Engineer: How does a binder cover a patch of isoleucines and leucines while satisfying the acidic side chains and backbone groups around it? That is the problem posed by general stress protein CsbD from Helicobacter.

The target is: MAKDNKQIKEIWNDITEGAEVLGDKIDDYGEIIKRVKLQDGTILQLRKKSSGGARAKKEGKGGTGGSTIEIGNKKSDQTKIHNKAKENGDW

The starting design, a 64-residue minibinder, is: MESAAEIIKKIIKSIKEETPRVAAELAKSGDPEAYEKYVNRQKRILRGFYLLLELAEEEEKEAQ

Backbone model:
């Protein structure tokens, strides 16, 4: 799990350099999802907050609520890299 | 089917295979600034994916 939102943002900036920028999506909470496509067809997405973390925060739990990098070749093969911050990312 | 770590390893392998080929072409072009910029960019990208791989493997370990 990533240390904080800053680490997630730093990794995202590094790994997406030169990648094809895709159109943004909007998550269920109205937040923008940044999307890029790598040369091998892999889709990377960056969320301000994971959906599981958002539920935990609403319930007053100390969940992993921070920004999340999601990785998938296809929409059905997504996986997530979370961070320990309880607040949304600030990109 | 594929885990996050497996996906990231394939991306890293692709970058490591591409980098020397493109770098060699840039060296032939006689533009040392373009060569340096490309190599430095590829190093930064690769470092980012290695960090991401470490995090993915850590999360898989915690899930067991």
């Amino acid at each position: 799990m990533a240390k904080d939102n800053k680490q997630i943002k730093e990794i995202w900036n590094d790994i997406t350099e030169g990648a094809e920028v895709l159109g943004d999506k909007i998550d269920d909470y109205g937040e923008i999802i940044k999307r890029v496509k790598l040369q091998d067809g892999t889709i990377l997405q960056l969320r301000k907050k994971s959906s599981g973390g958002a539920r935990a925060k609403k319930e007053g739990k100390g969940g992993t609520g921070g920004s999340t990098i999601e990785i998938g070749n296809k929409k059905s093969d997504q996986t997530k890299i979370h961070n320990k911050a309880k607040e949304n990312g600030d990109w | 089917m594929e885990s996050a770590a497996e996906i990231i390893k394939k991306i890293i392998k692709s970058i490591k295979e591409e980098t020397p080929r493109v770098a060699a072409e840039l060296a032939k072009s006689g533009d040392p600034e373009a060569y340096e910029k490309y190599v430095n960019r590829q190093k930064r990208i690769l470092r980012g994916f290695y960090l991401l791989l470490e995090l993915a493997e850590e999360e898989e370990k915690e899930a067991q």

Analyst: Two binder helices face that patch. Every structure and binding outcome here is a prediction from a modeled interface, not a measurement. Each design is made from and compared with the best so far, the reference.

Engineer: Binder I7, in helix 1, rests on target I71, and L51, in helix 2, on target I11. Does I7T/L51A loosen the hold?

Analyst: No, the predicted hold is firmer, and this becomes the reference. T7 hydrogen-bonds to target T79, A51 still meets target I11, and binder I11 shifts from target L38 to I71. Either substitution could be responsible.

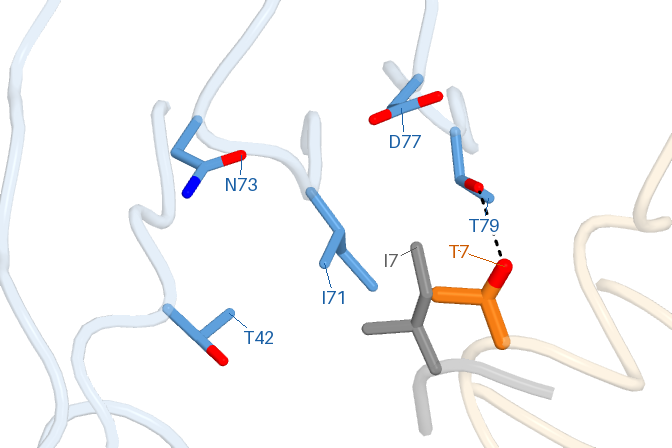
I7T near target I71 and T79, with the old side chain gray, the new one orange and target residues blue. In every panel, a dashed line is a polar contact in that particular model; only those that persist from model to model count as bonds in the text.

Engineer: Binder I8 touches target I71, I45 touches target E17, and F49 covers target I15, L38 and L44. Is I8M/I45W/F49K likely to reinforce the interaction?

Analyst: No, it is predicted to undermine it. M8 keeps its partner and W45 gains contacts, but K49 loses target L44. Placing a charge against hydrophobic residues may be the cost.

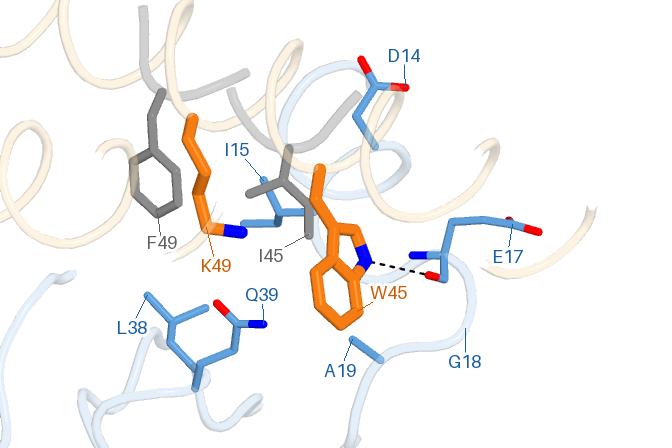
I45W/F49K near target I15, E17 and L38.

Engineer: Binder A4 meets target T79, R47 forms a salt bridge with target D14, and L52 nestles among target I11, I69 and I81. How does A4S/R47I/L52Y alter the interaction?

Analyst: It is greatly diminished in the prediction, with no reliable placement of the binder. Tyrosine may fit poorly among those isoleucines.

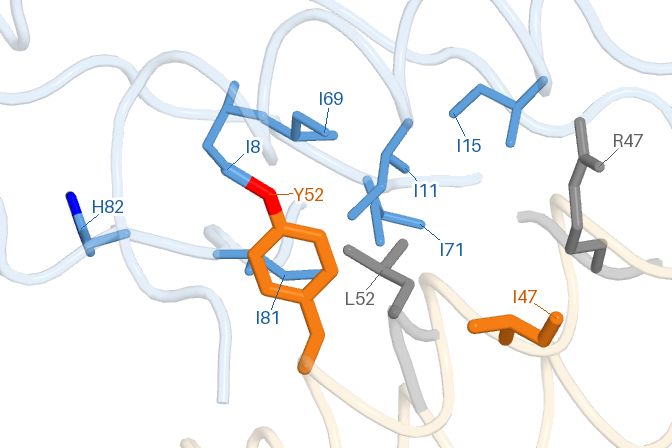
R47I/L52Y with target I11, I69 and I81.

Engineer: True or false: I8Y/F49K/L52Y, replacing binder contacts with target I71, L38 and I81, among others, strengthens binding.

Analyst: False; predicted binding gets much weaker, and the arrangement is uncertain. F49K and L52Y both recur from losing designs, so either is suspect.

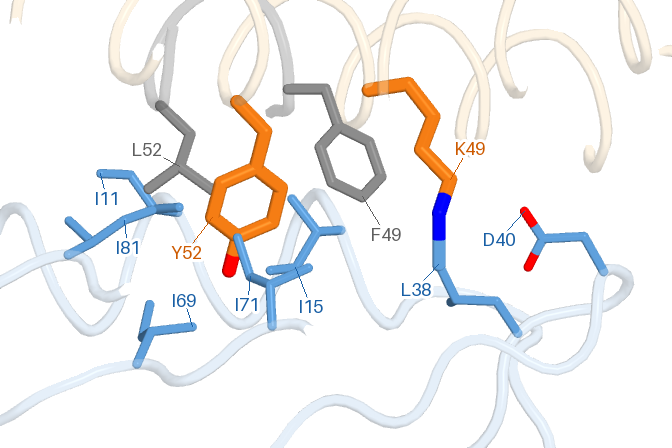
F49K/L52Y near target I15, L38 and I81.

Engineer: Binder E59 hydrogen-bonds to the backbone of target M1. If built, would A4N/L52Q/E59P, which also alters the contacts with target T79 and the isoleucines, beat the reference?

Analyst: Probably not; it is expected to fall far short, and no dependable complex emerges. Glutamine may bury a polar group, and proline may disturb helix 2.

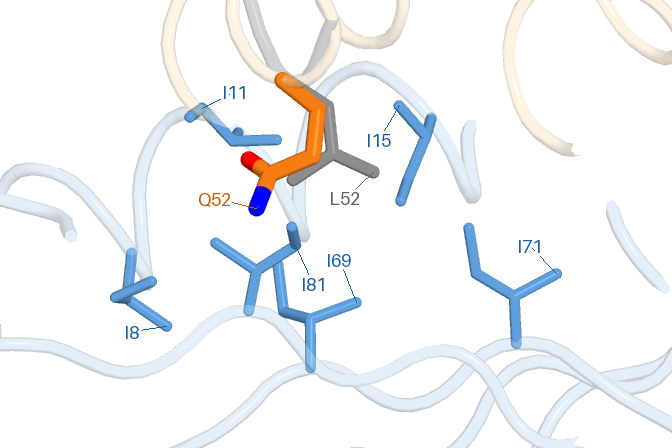
L52Q laid onto the earlier design's pose, near target I11, I69 and I81.

Engineer: Does I8V, shortening a binder side chain that lies against target I71, reduce the hold?

Analyst: No, the modeled hold is about the same. Valine only grazes I71, suggesting that this contact has some slack. The reference stays.

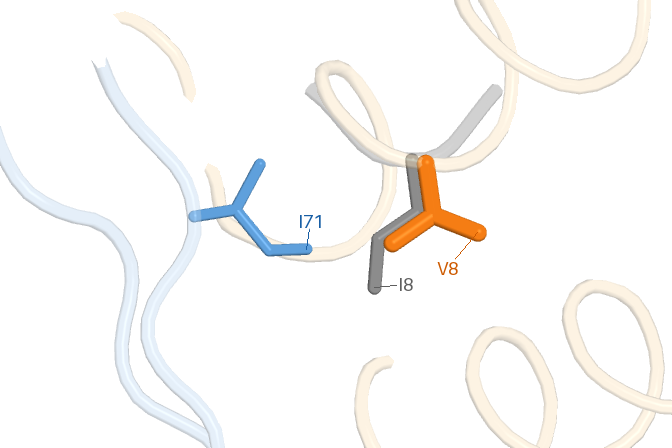
I8V beside target I71.

Engineer: Binder G48 lightly brushes target I11, D14 and I15, as E58 does target M1. Is G48H/E58S likely to reinforce the interaction?

Analyst: No, the prediction has it badly undermined, without a trustworthy pose. Glycine may permit a close approach that histidine blocks.

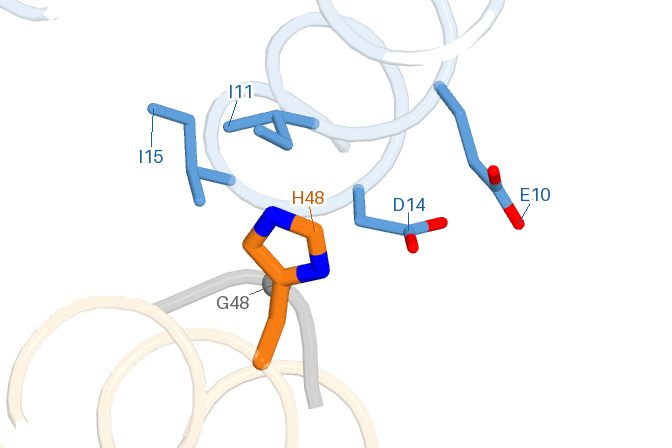
G48H near target I11, D14 and I15.

Engineer: Binder L52 sits among the isoleucines, L55 meets target A2, Q7 and I81, and A56 skims target I81. State the effect of L52Y/L55Y/A56S.

Analyst: The computed interaction is sharply diminished. Y52 loses target I69, Y55 keeps only target Q7, and S56 makes no lasting contact. The rings probably fit less snugly than the leucines.

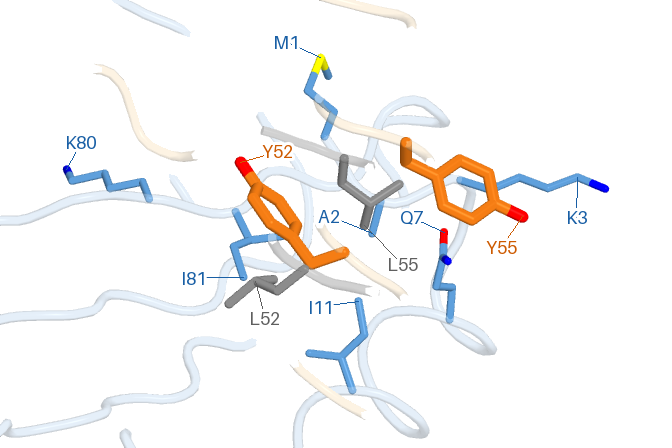
L52Y/L55Y near target Q7, I11 and I81.

Engineer: True or false: I45L/R47D/L55W, at binder positions touching target E17, D14 and I81 respectively, strengthens binding.

Analyst: False; expected binding is far weaker, with no settled pose. D47 could repel target D14, and tryptophan could crowd the interface.

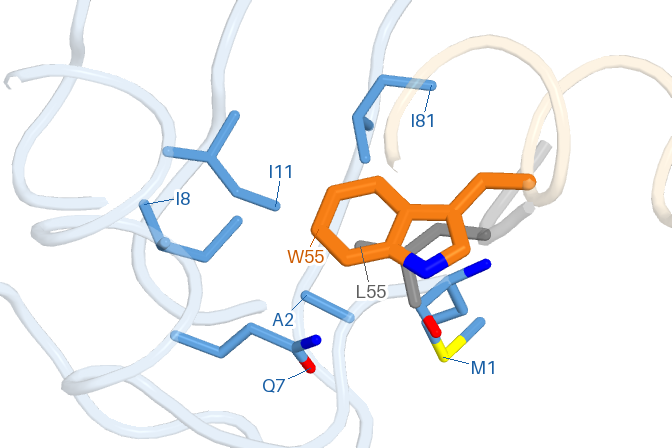
L55W near target A2, Q7 and I81.

Engineer: Would A4V/R47Y, changing the partners of target T79 and D14, beat the reference?

Analyst: Probably not; they are predicted to be even. V4 still meets target T79, while Y47 gives up the salt bridge, which may contribute little.

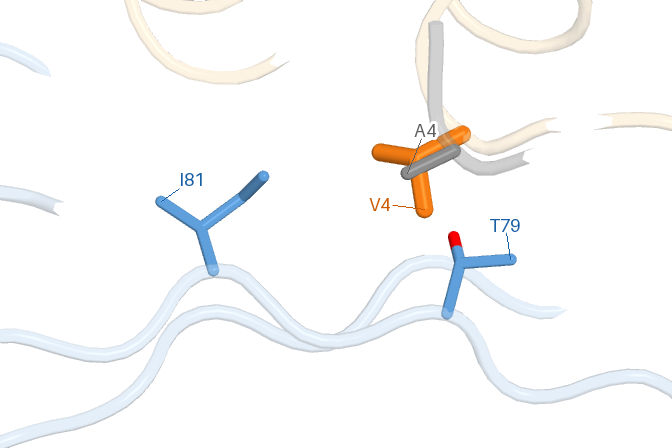
A4V near target T79 and I81.

Engineer: Does A4P/I45V, where the binder touches target T79 and E17, weaken the hold?

Analyst: No, the computed hold is essentially unaffected. P4 retains target T79, and V45 only skims target D14, I15 and E17, so close packing there seems dispensable.

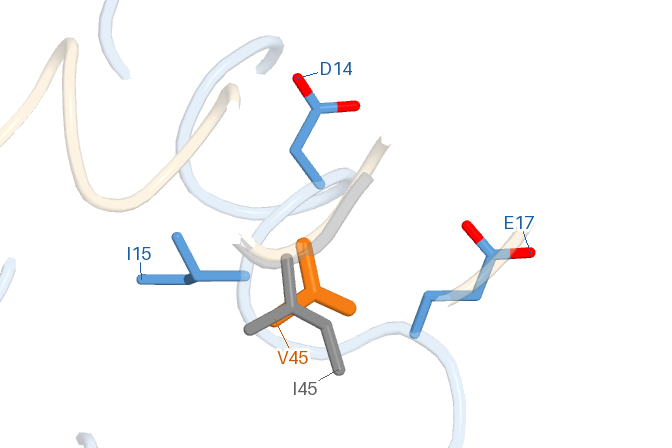
I45V near target D14, I15 and E17.

Engineer: Is G48V alone, at the binder glycine grazing target I11, D14 and I15, likely to reinforce the interaction?

Analyst: No, it is predicted to undermine it severely, and the binder finds no convincing placement. This isolates position 48 and suggests there is no room even for valine.

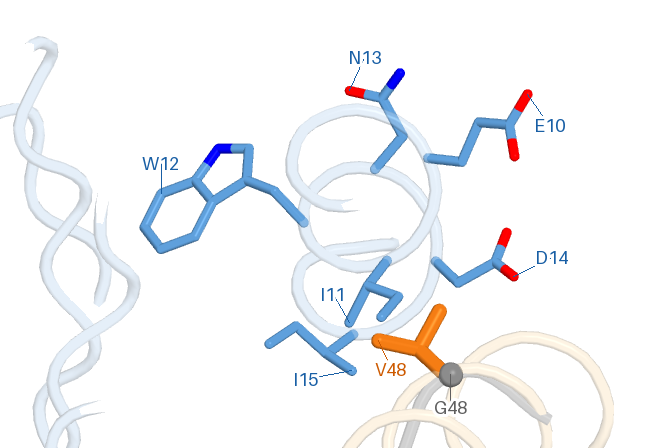
G48V laid onto the earlier design's pose, near target I11, D14 and I15.

Engineer: Binder E25 has no stable target contact, while I45 meets target E17. How does E25M/I45V alter the interaction?

Analyst: It leaves the modeled interaction much as it is. M25 stays out of contact and V45 reaches target E17, so the shorter side chain appears adequate.

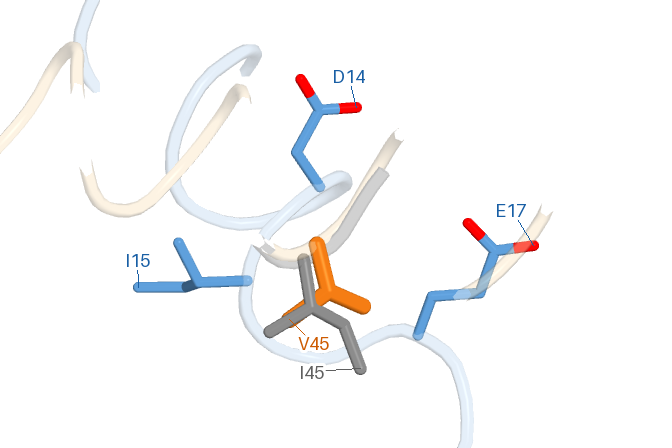
I45V beside target D14, I15 and E17.

Engineer: True or false: R47Y alone, replacing the arginine paired with target D14, strengthens binding.

Analyst: False; predicted binding is essentially unchanged. Tyrosine hardly reaches D14, which supports that salt bridge being optional.

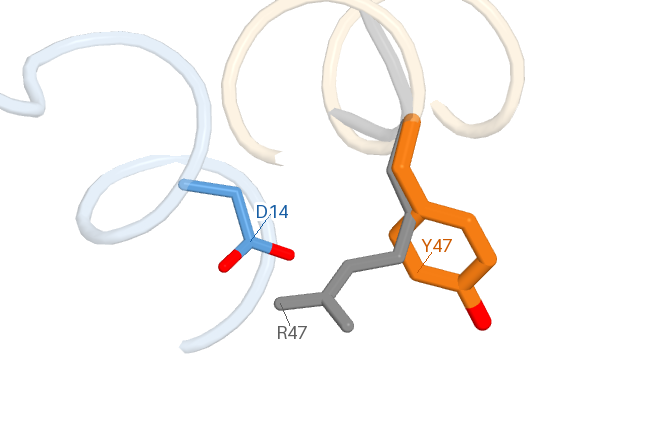
R47Y beside target D14.

Engineer: Binder I11 touches target I71, L55 touches target A2, Q7 and I81, and E59 bonds to target M1. Would I11A/L55M/E59M beat the reference?

Analyst: Probably not; it is expected to fall short. M55 keeps the leucine's partners and M59 moves to target K80 and I81, but A11 merely brushes target L38. Lost helix 1 packing or the lost hydrogen bond could explain it.

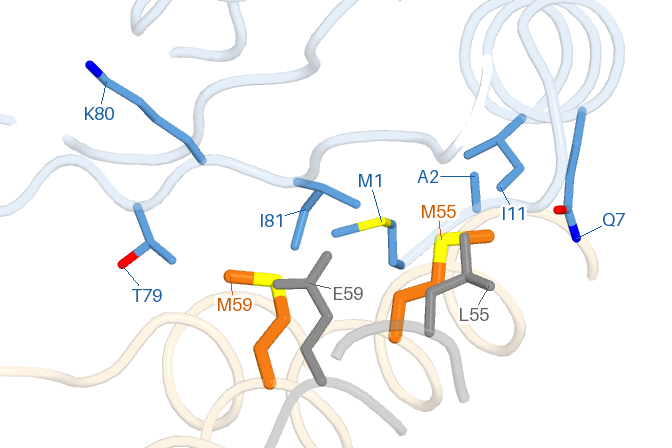
L55M/E59M near target Q7, K80 and I81.

Engineer: Does E59Q, replacing the glutamate bonded to the backbone of target M1, reduce the hold?

Analyst: No, the predicted hold becomes firmer, making this the reference. Q59 hydrogen-bonds to the backbone of target K80 and H82 and lies against H82. Unlike a carboxylate, its amide both donates and accepts hydrogen bonds, which likely suits that stretch.

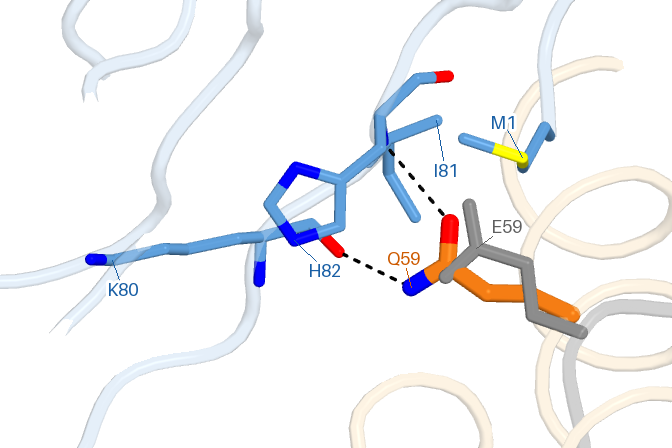
E59Q near target M1, K80 and H82.

Engineer: Binder M1 lacks a steady contact, T7 now only grazes target I71, and I45 meets target E17. Is M1S/T7I/I45V likely to reinforce the interaction?

Analyst: Yes, the prediction has it reinforced, and all three carry forward. The restored I7 presses against target I71, binder I11 gains target T42, and S1 and V45 make only glancing contacts. Renewed helix 1 packing is plausible, though no design isolates it.

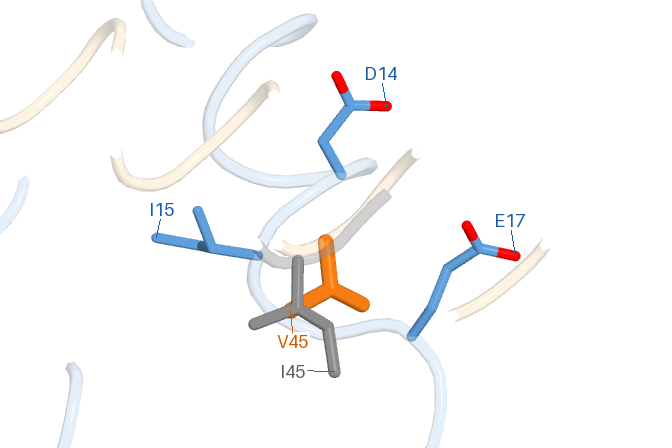
I45V with target D14, I15 and E17.

Engineer: Binder A4 touches target T79 and now shares a backbone hydrogen bond with target Q78, while binder P32 and K37 have no steady target partners. State the effect of A4P/P32Y/K37F.

Analyst: The computed interaction is diminished. P4 touches both target residues but lacks the hydrogen bond. That might explain why proline is tolerated earlier, before this bond appears, although the other substitutions may contribute.

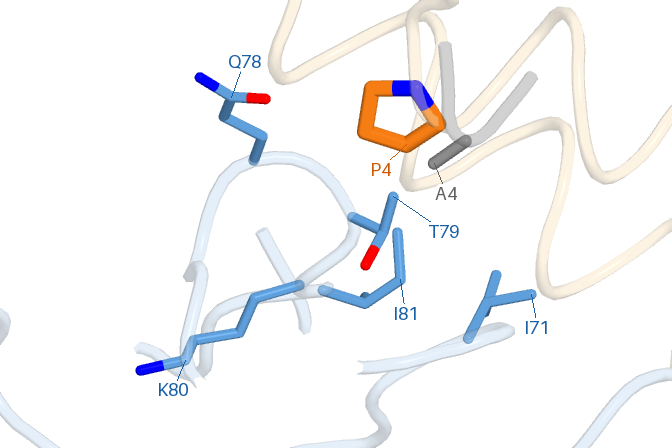
A4P near target Q78 and T79.

Engineer: Binder S1 brushes target Q78, and A4 engages target Q78 and T79. True or false: S1Q/A4N strengthens binding.

Analyst: False; modeled binding gets far weaker. N4 hydrogen-bonds to target T79, but the Q78 bond goes and Q1 has no stable contact. Binder I7, I11 and F49 lose target I71, T42 and L44 respectively, suggesting that the binder is nudged out of place.

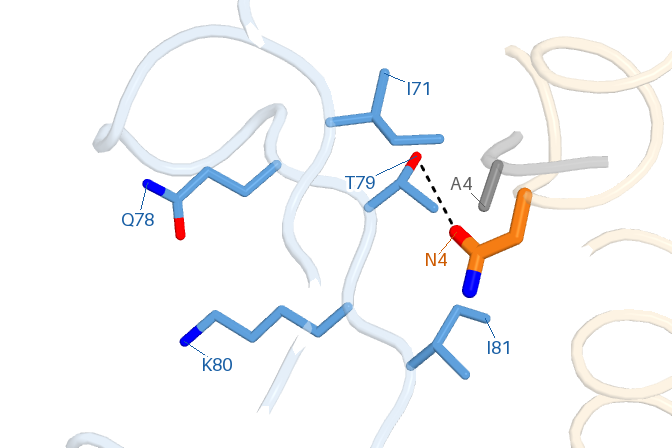
A4N near target I71, Q78 and T79.

Engineer: Which design is best overall?

Analyst: The one carrying M1S/I45V/L51A/E59Q, with a confidently modeled interface and far better predicted binding than the start.

Its sequence is: SESAAEIIKKIIKSIKEETPRVAAELAKSGDPEAYEKYVNRQKRVLRGFYALLELAEEQEKEAQ

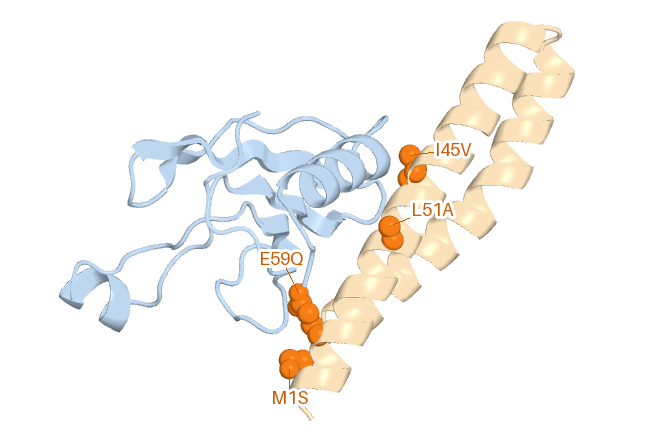
The final complex, with the target pale blue, the binder pale orange and side chains that differ from the start as orange spheres.

Engineer: What does this target want from a binder?

Analyst: The predictions favor a hydrophobic center: binder I7 and I11 against target I71, L38 and T42, F49 over target I15, L38 and L44, and leucines at 52 and 55 around target I81. They favor glycine at binder position 48, and glutamine at 59 for the backbone of target K80 and H82. Alanine suits binder position 4, while 8 and 45 tolerate valine, 47 tyrosine and 51 alanine.

They argue most directly against bulk at 48. On evidence from combined substitutions only, they also disfavor tyrosine or glutamine at 52, large rings at 55, lysine at 49 and asparagine at 4.